Student: The target is DNA-binding protein HU, with this sequence: MAKKLMKDDIINSVVDKTGLSKKDAGAAVEAFTSTVQDALKKGDSIGLIGFGTFEVRTRAAREGRNPQTGAALKIPKKKVPAFKAGKKLKDAVS

The starting design is a 91-residue minibinder: GKPPEIKVMFDYFEKKGLPKVLVVEAYDKNDKLLKYEKFEMDDPDEIDEDFAKELIKDLGLDDYDISLAEDEEKFEDGTTILFFDPEFTKK

Where does it sit?

Tutor: Along the target's strands and loops from Glu55 to Lys84. Binder strands 4 and 5 meet the basic Arg57, Arg59, Lys78 and Lys84 and the hydrophobic Leu73 and Ile75, while strand 1 reaches Arg62, Asn66 and Pro67. All structures and outcomes here are computed, not measured.

Student: What happens with the binder mutations Lys38Ser and Phe83Tyr?

Tutor: Predicted binding is weaker, and the variant has no reliable pose. Lys38 only grazes target Pro67, whereas Phe83 rests against target Arg59 and Ile75. An added hydroxyl may fit poorly there, but neither mutation is tested alone.

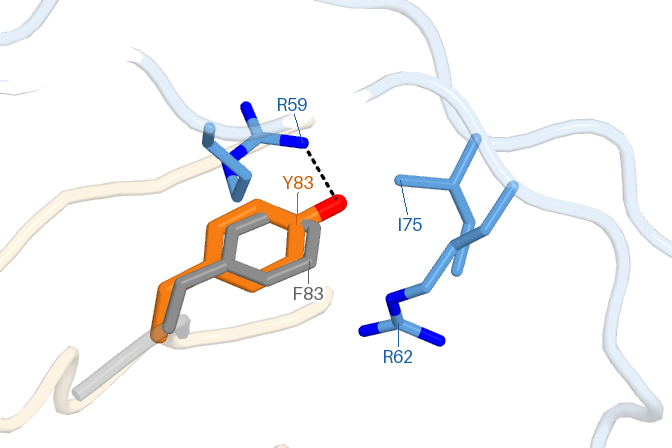
Phe83Tyr near target Arg59, Arg62 and Ile75, with the old side chain gray, the new one orange and target residues blue. Throughout, dashed lines are the polar contacts of just the one model drawn; the discussion ignores those that don't recur across predictions.

Student: How about Ala69Tyr, Phe75Met and Thr89Trp?

Tutor: The modelled interaction gets weaker. Tyr69 adds contact with target Ala82, and Met75 still meets target Leu73, but Trp89 trades a hydrogen bond to target Lys84 for packing against Lys90. Binder Ser67 also loses its hydrogen bonds to target Arg57. The lost polar contacts may outweigh the gains.

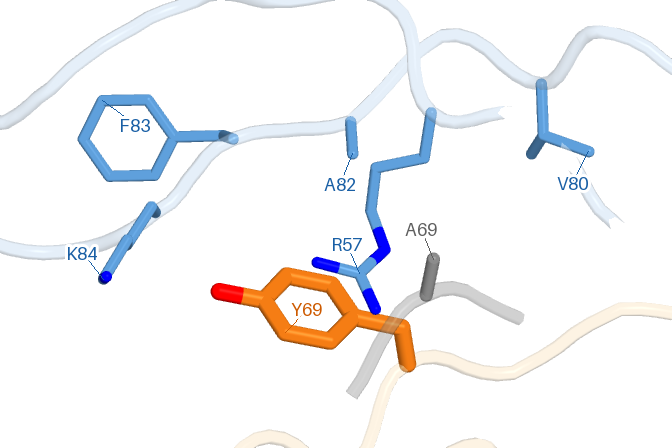
Ala69Tyr beside target Arg57, Val80 and Ala82.

Student: And Phe13Glu with Asp71Tyr?

Tutor: That variant is predicted to bind far worse and cannot be placed with confidence. It removes both the ring lying against target Asn66 and Pro67 and a carboxylate paired with target Arg59 and Lys78. Either change could be responsible.

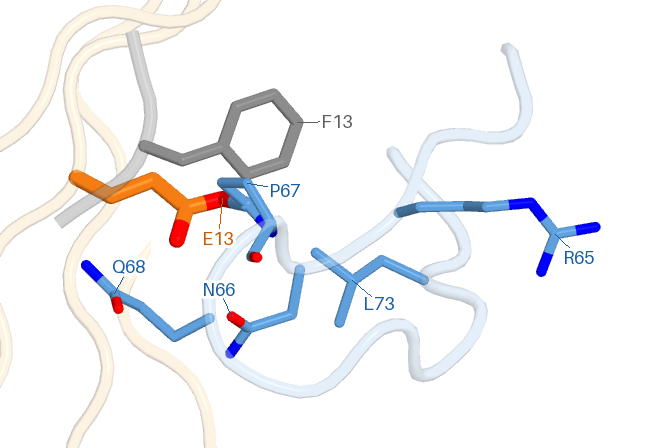
Phe13Glu at the target segment from Arg65 to Gln68.

Student: What do Lys20Gln and Glu73Asp do?

Tutor: Predicted binding is essentially unchanged, so the starting design remains the current lead. Lys20 has only a glancing contact with target Gln68 to lose. Asp73, although shorter than glutamate, keeps the salt bridges to target Arg59 and Lys78 and still touches Pro76.

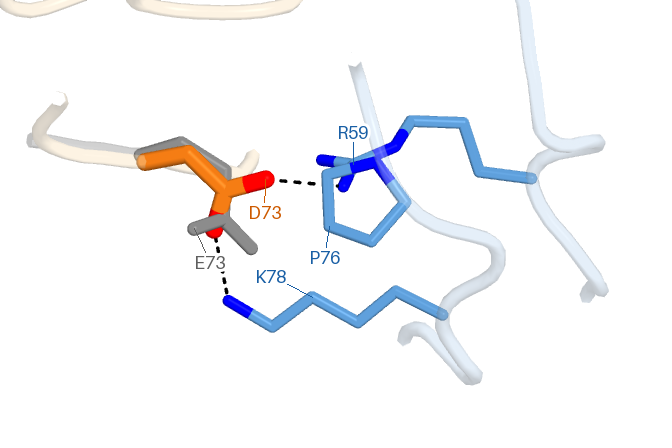
Glu73Asp with target Arg59, Pro76 and Lys78.

Student: What about Phe75Trp and Asp77Lys?

Tutor: The predicted effect is strongly negative, with no trustworthy pose. Tryptophan may be too bulky where Phe75 meets target Leu73. Asp77 hardly reaches target Ala71, but reversing its charge could also be costly near such a basic partner.

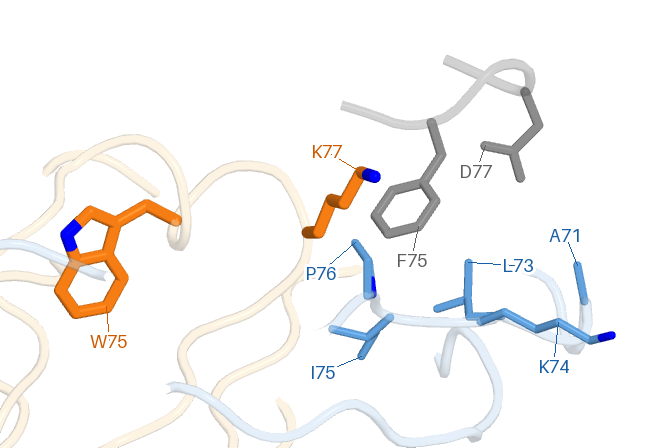
Phe75Trp and Asp77Lys laid onto the current lead's pose, near target Ala71, Leu73 and Lys74.

Student: Suppose we make Phe13His, Glu72Arg and Phe75Ile.

Tutor: The variant is predicted to bind worse. His13 keeps target Pro67 and gains a backbone hydrogen bond to Gln68, but leaves Asn66. Ile75 still meets target Leu73, while binder Glu73 loses target Pro76. Arg72 puts positive charge at the fringe of target Lys78, which may contribute.

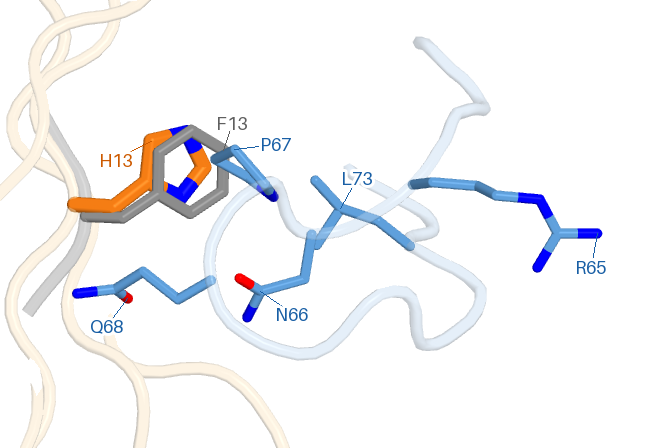
Phe13His near target Asn66, Pro67 and Gln68.

Student: How do Asp71Glu, Thr79Ser and Glu87Trp fare?

Tutor: Predicted binding is much weaker, and the pose is uncertain. Glu71 keeps the charge but lengthens the side chain facing target Arg59 and Lys78. Ser79 drops a methyl from the residue hydrogen-bonded to target Asn66, and Trp87 cannot form glutamate's salt bridges with target Arg57 and Lys84. Their effects cannot be separated.

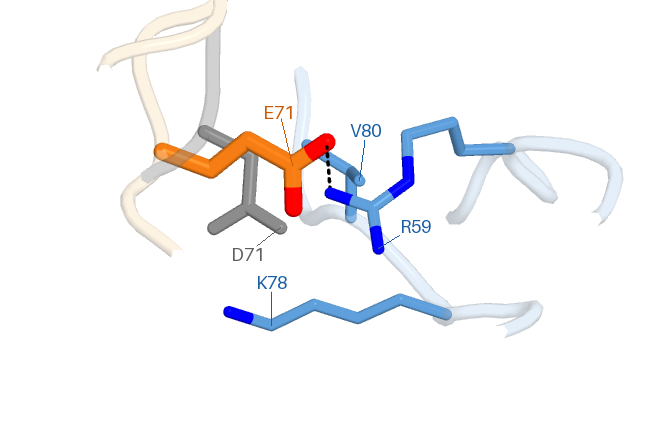
Asp71Glu among target Arg59, Lys78 and Val80.

Student: And Thr89Asp alone?

Tutor: The modelled interaction gets stronger, and this variant becomes the current lead. At the end of strand 5, threonine's hydrogen bond to target Lys84 gives way to a salt bridge and packing. Binder Ser67 now touches that lysine too, and Thr79 meets target Leu73. The gain belongs to this mutation, probably through charge pairing.

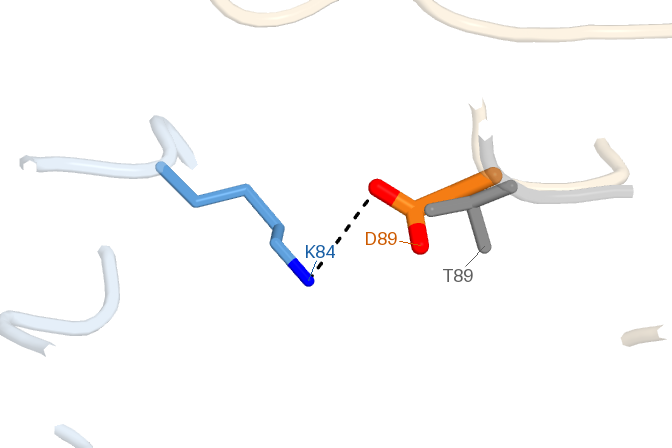
Thr89Asp next to target Lys84.

Student: What comes of adding Lys7Thr, Phe75Tyr and Glu87Lys?

Tutor: Predicted binding is stronger, and all three join the current lead. Tyr75 keeps target Leu73 and exchanges contact with Ile75 for Lys74, hydrogen-bonding to its backbone. Lys87 turns repulsion from target Glu55 into a salt bridge, although it gives up the bridges to Arg57 and Lys84 and now has a like charge near Arg57. Position 7 makes no lasting contact. Either new polar bond could explain the gain, which comes despite binder Asp65 losing its bridge to target Lys90.

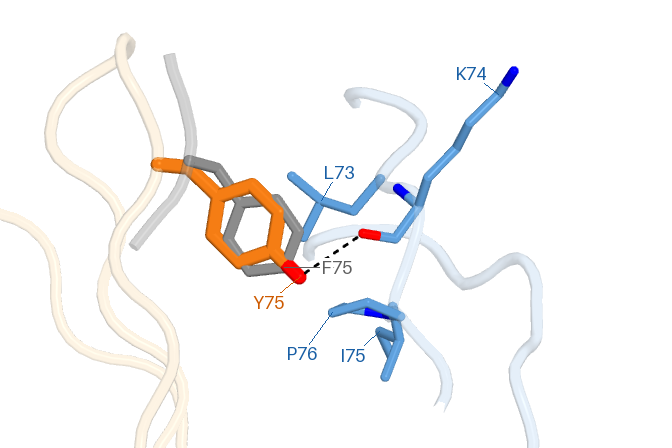
Phe75Tyr alongside target Leu73, Lys74 and Ile75.

Student: What about Asp31Gly and Glu46Leu?

Tutor: The predicted effect is negative. Both lie in binder loops and make no steady contact with the target before or after, so the contacts do not explain it.

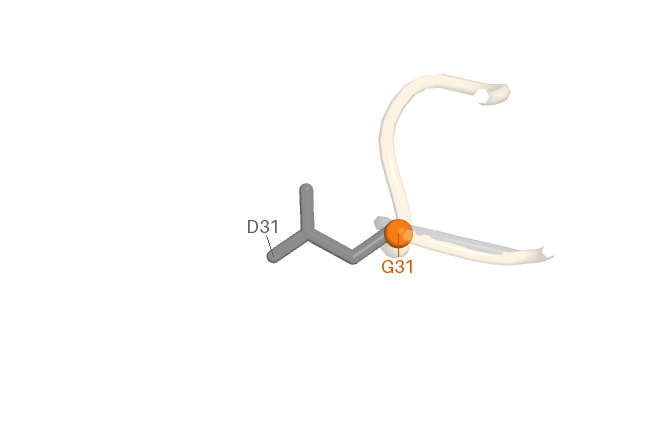
Asp31Gly, with no target residue close enough to draw.

Student: How does Met9Tyr with Glu73Asp turn out?

Tutor: It is predicted to bind worse. Tyr9 lies against target Arg62 as methionine does. Asp73 keeps both salt bridges but loses target Pro76, and binder Tyr75 loses its packing and hydrogen bond with target Lys74. Aspartate is tolerated in the earlier Phe75 variant, so the longer glutamate may matter mainly in supporting Tyr75, though Tyr9 could share the blame.

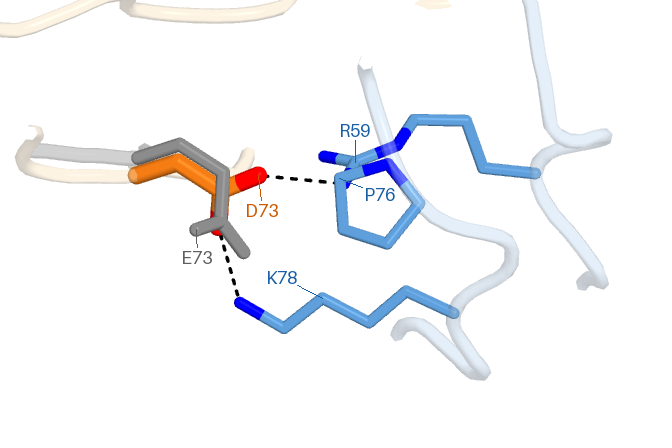
Glu73Asp facing target Arg59, Pro76 and Lys78.

Student: And Lys20Tyr, Glu49Met and Glu70Met?

Tutor: The modelled interaction gets much weaker, leaving no dependable pose. Lys20 and Glu70 merely brush target Gln68 and Val80, but Glu49, in the binder's helix 1, has a salt bridge with target Lys90 in the current lead. Losing that pair, or two negative charges overall, may be the cost.

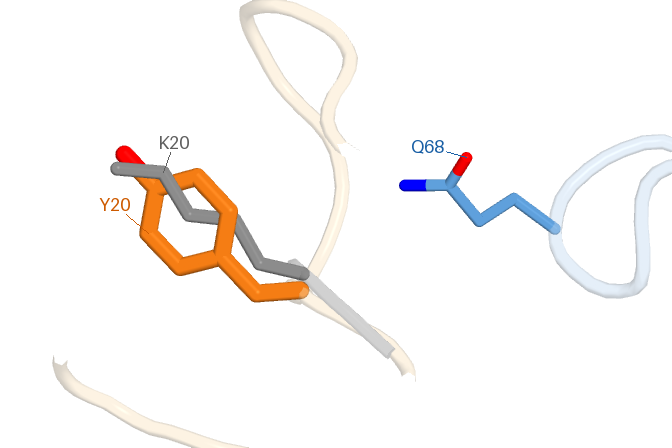
Lys20Tyr laid onto the current lead's pose, near target Gln68.

Student: What happens with Phe13Leu and Phe83Tyr?

Tutor: Predicted binding is far weaker, and no pose is convincing. In the current lead, Phe13 spans target Asn66, Pro67, Gln68 and Leu73, a surface that leucine may cover less well than a flat ring. Tyr83 again brings a hydroxyl toward target Arg59 and Ile75. Both are plausible causes.

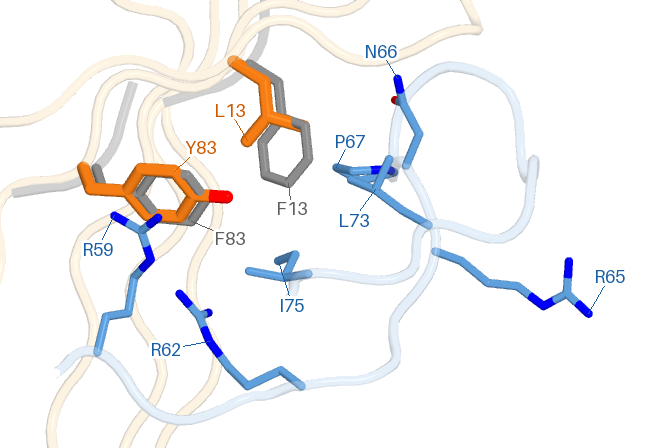
Phe13Leu and Phe83Tyr with target Arg59, Asn66, Pro67, Leu73 and Ile75.

Student: What about Glu70Ala, Glu73Asp and Asp89Gln?

Tutor: The predicted effect is strongly negative. Ala70 stays marginal to target Val80, while Gln89 reduces the salt bridge with target Lys84 to a hydrogen bond. With Asp73 present, the contact with target Pro76 and binder Tyr75's hold on target Lys74 vanish again. Binder Ile81 also leaves target Ile75. These losses probably add up.

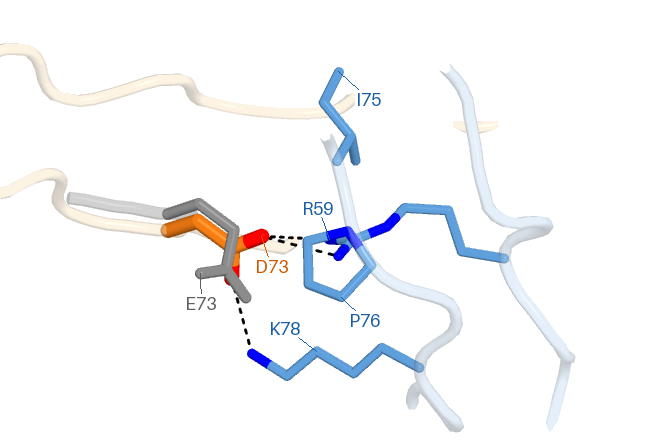
Glu73Asp near target Arg59, Ile75, Pro76 and Lys78.

Student: How do Asp48Ser and Asp71Ser do?

Tutor: The variant is predicted to bind better and becomes the current lead. Loop position 48 has no stable target contact either way. Ser71 replaces the salt bridges to target Arg59 and Lys78 with a hydrogen bond to Arg59 and still touches Val80. Binder Glu73, which already pairs with both basic residues, now also packs against Arg59. Since the variants with tyrosine or glutamate at 71 are predicted to do poorly, small size may matter more than charge here, although Ser48 could contribute.

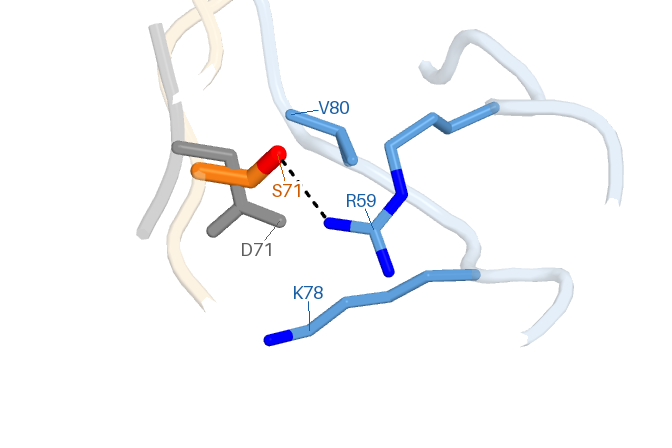
Asp71Ser with target Arg59, Lys78 and Val80.

Student: And Phe13Leu, Tyr75Leu and Phe83Gln?

Tutor: The modelled interaction gets far weaker, with no credible pose. The mutations remove the rings that meet target Pro67, Leu73 and Ile75, along with the hydroxyl that can bond to the backbone of target Lys74. This suggests that the aromatic contacts matter collectively, without ranking them.

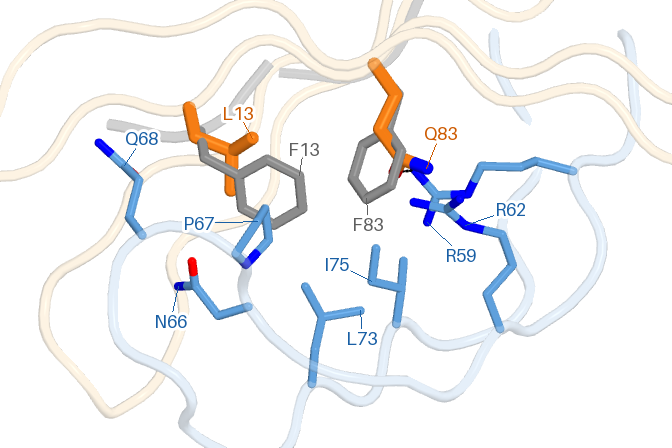
Phe13Leu and Phe83Gln near target Arg59, Asn66, Pro67 and Ile75.

Student: Which design is best overall?

Tutor: The one carrying Lys7Thr, Asp48Ser, Asp71Ser, Phe75Tyr, Glu87Lys and Thr89Asp. It is predicted to bind far better than the starting design, with a confidently modelled interface.

Its sequence is: GKPPEITVMFDYFEKKGLPKVLVVEAYDKNDKLLKYEKFEMDDPDEISEDFAKELIKDLGLDDYDISLAESEEKYEDGTTILFFDPKFDKK

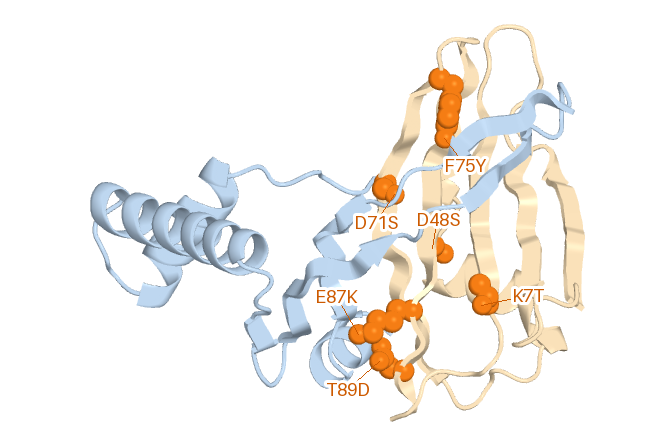
The final complex, with the target pale blue, the binder pale orange and side chains that differ from the start as orange spheres.

Student: So what does this target want from a binder?

Tutor: The predictions favor aromatic packing combined with well-placed charges. For packing, they favor binder Phe13 against target Asn66 and Pro67, Phe83 against target Arg59 and Ile75, and Tyr75 against target Leu73, bonded to the Lys74 backbone. For charge, they favor Glu73 between target Arg59 and Lys78 and, most clearly, Asp89 beside target Lys84. Binder Asp11 pairs with target Arg62 and Ser67 bonds to target Arg57, though neither is varied. More acid is not always preferred, since the best design has a small polar serine at 71 and a lysine at 87 facing target Glu55.

The predictions discourage replacing Phe13 or Phe83, putting tryptophan or an aliphatic residue at 75, enlarging 71, shortening Glu73 alongside Tyr75, and neutralizing 89. Most of these mutations appear only in combination, so their individual effects remain inferences.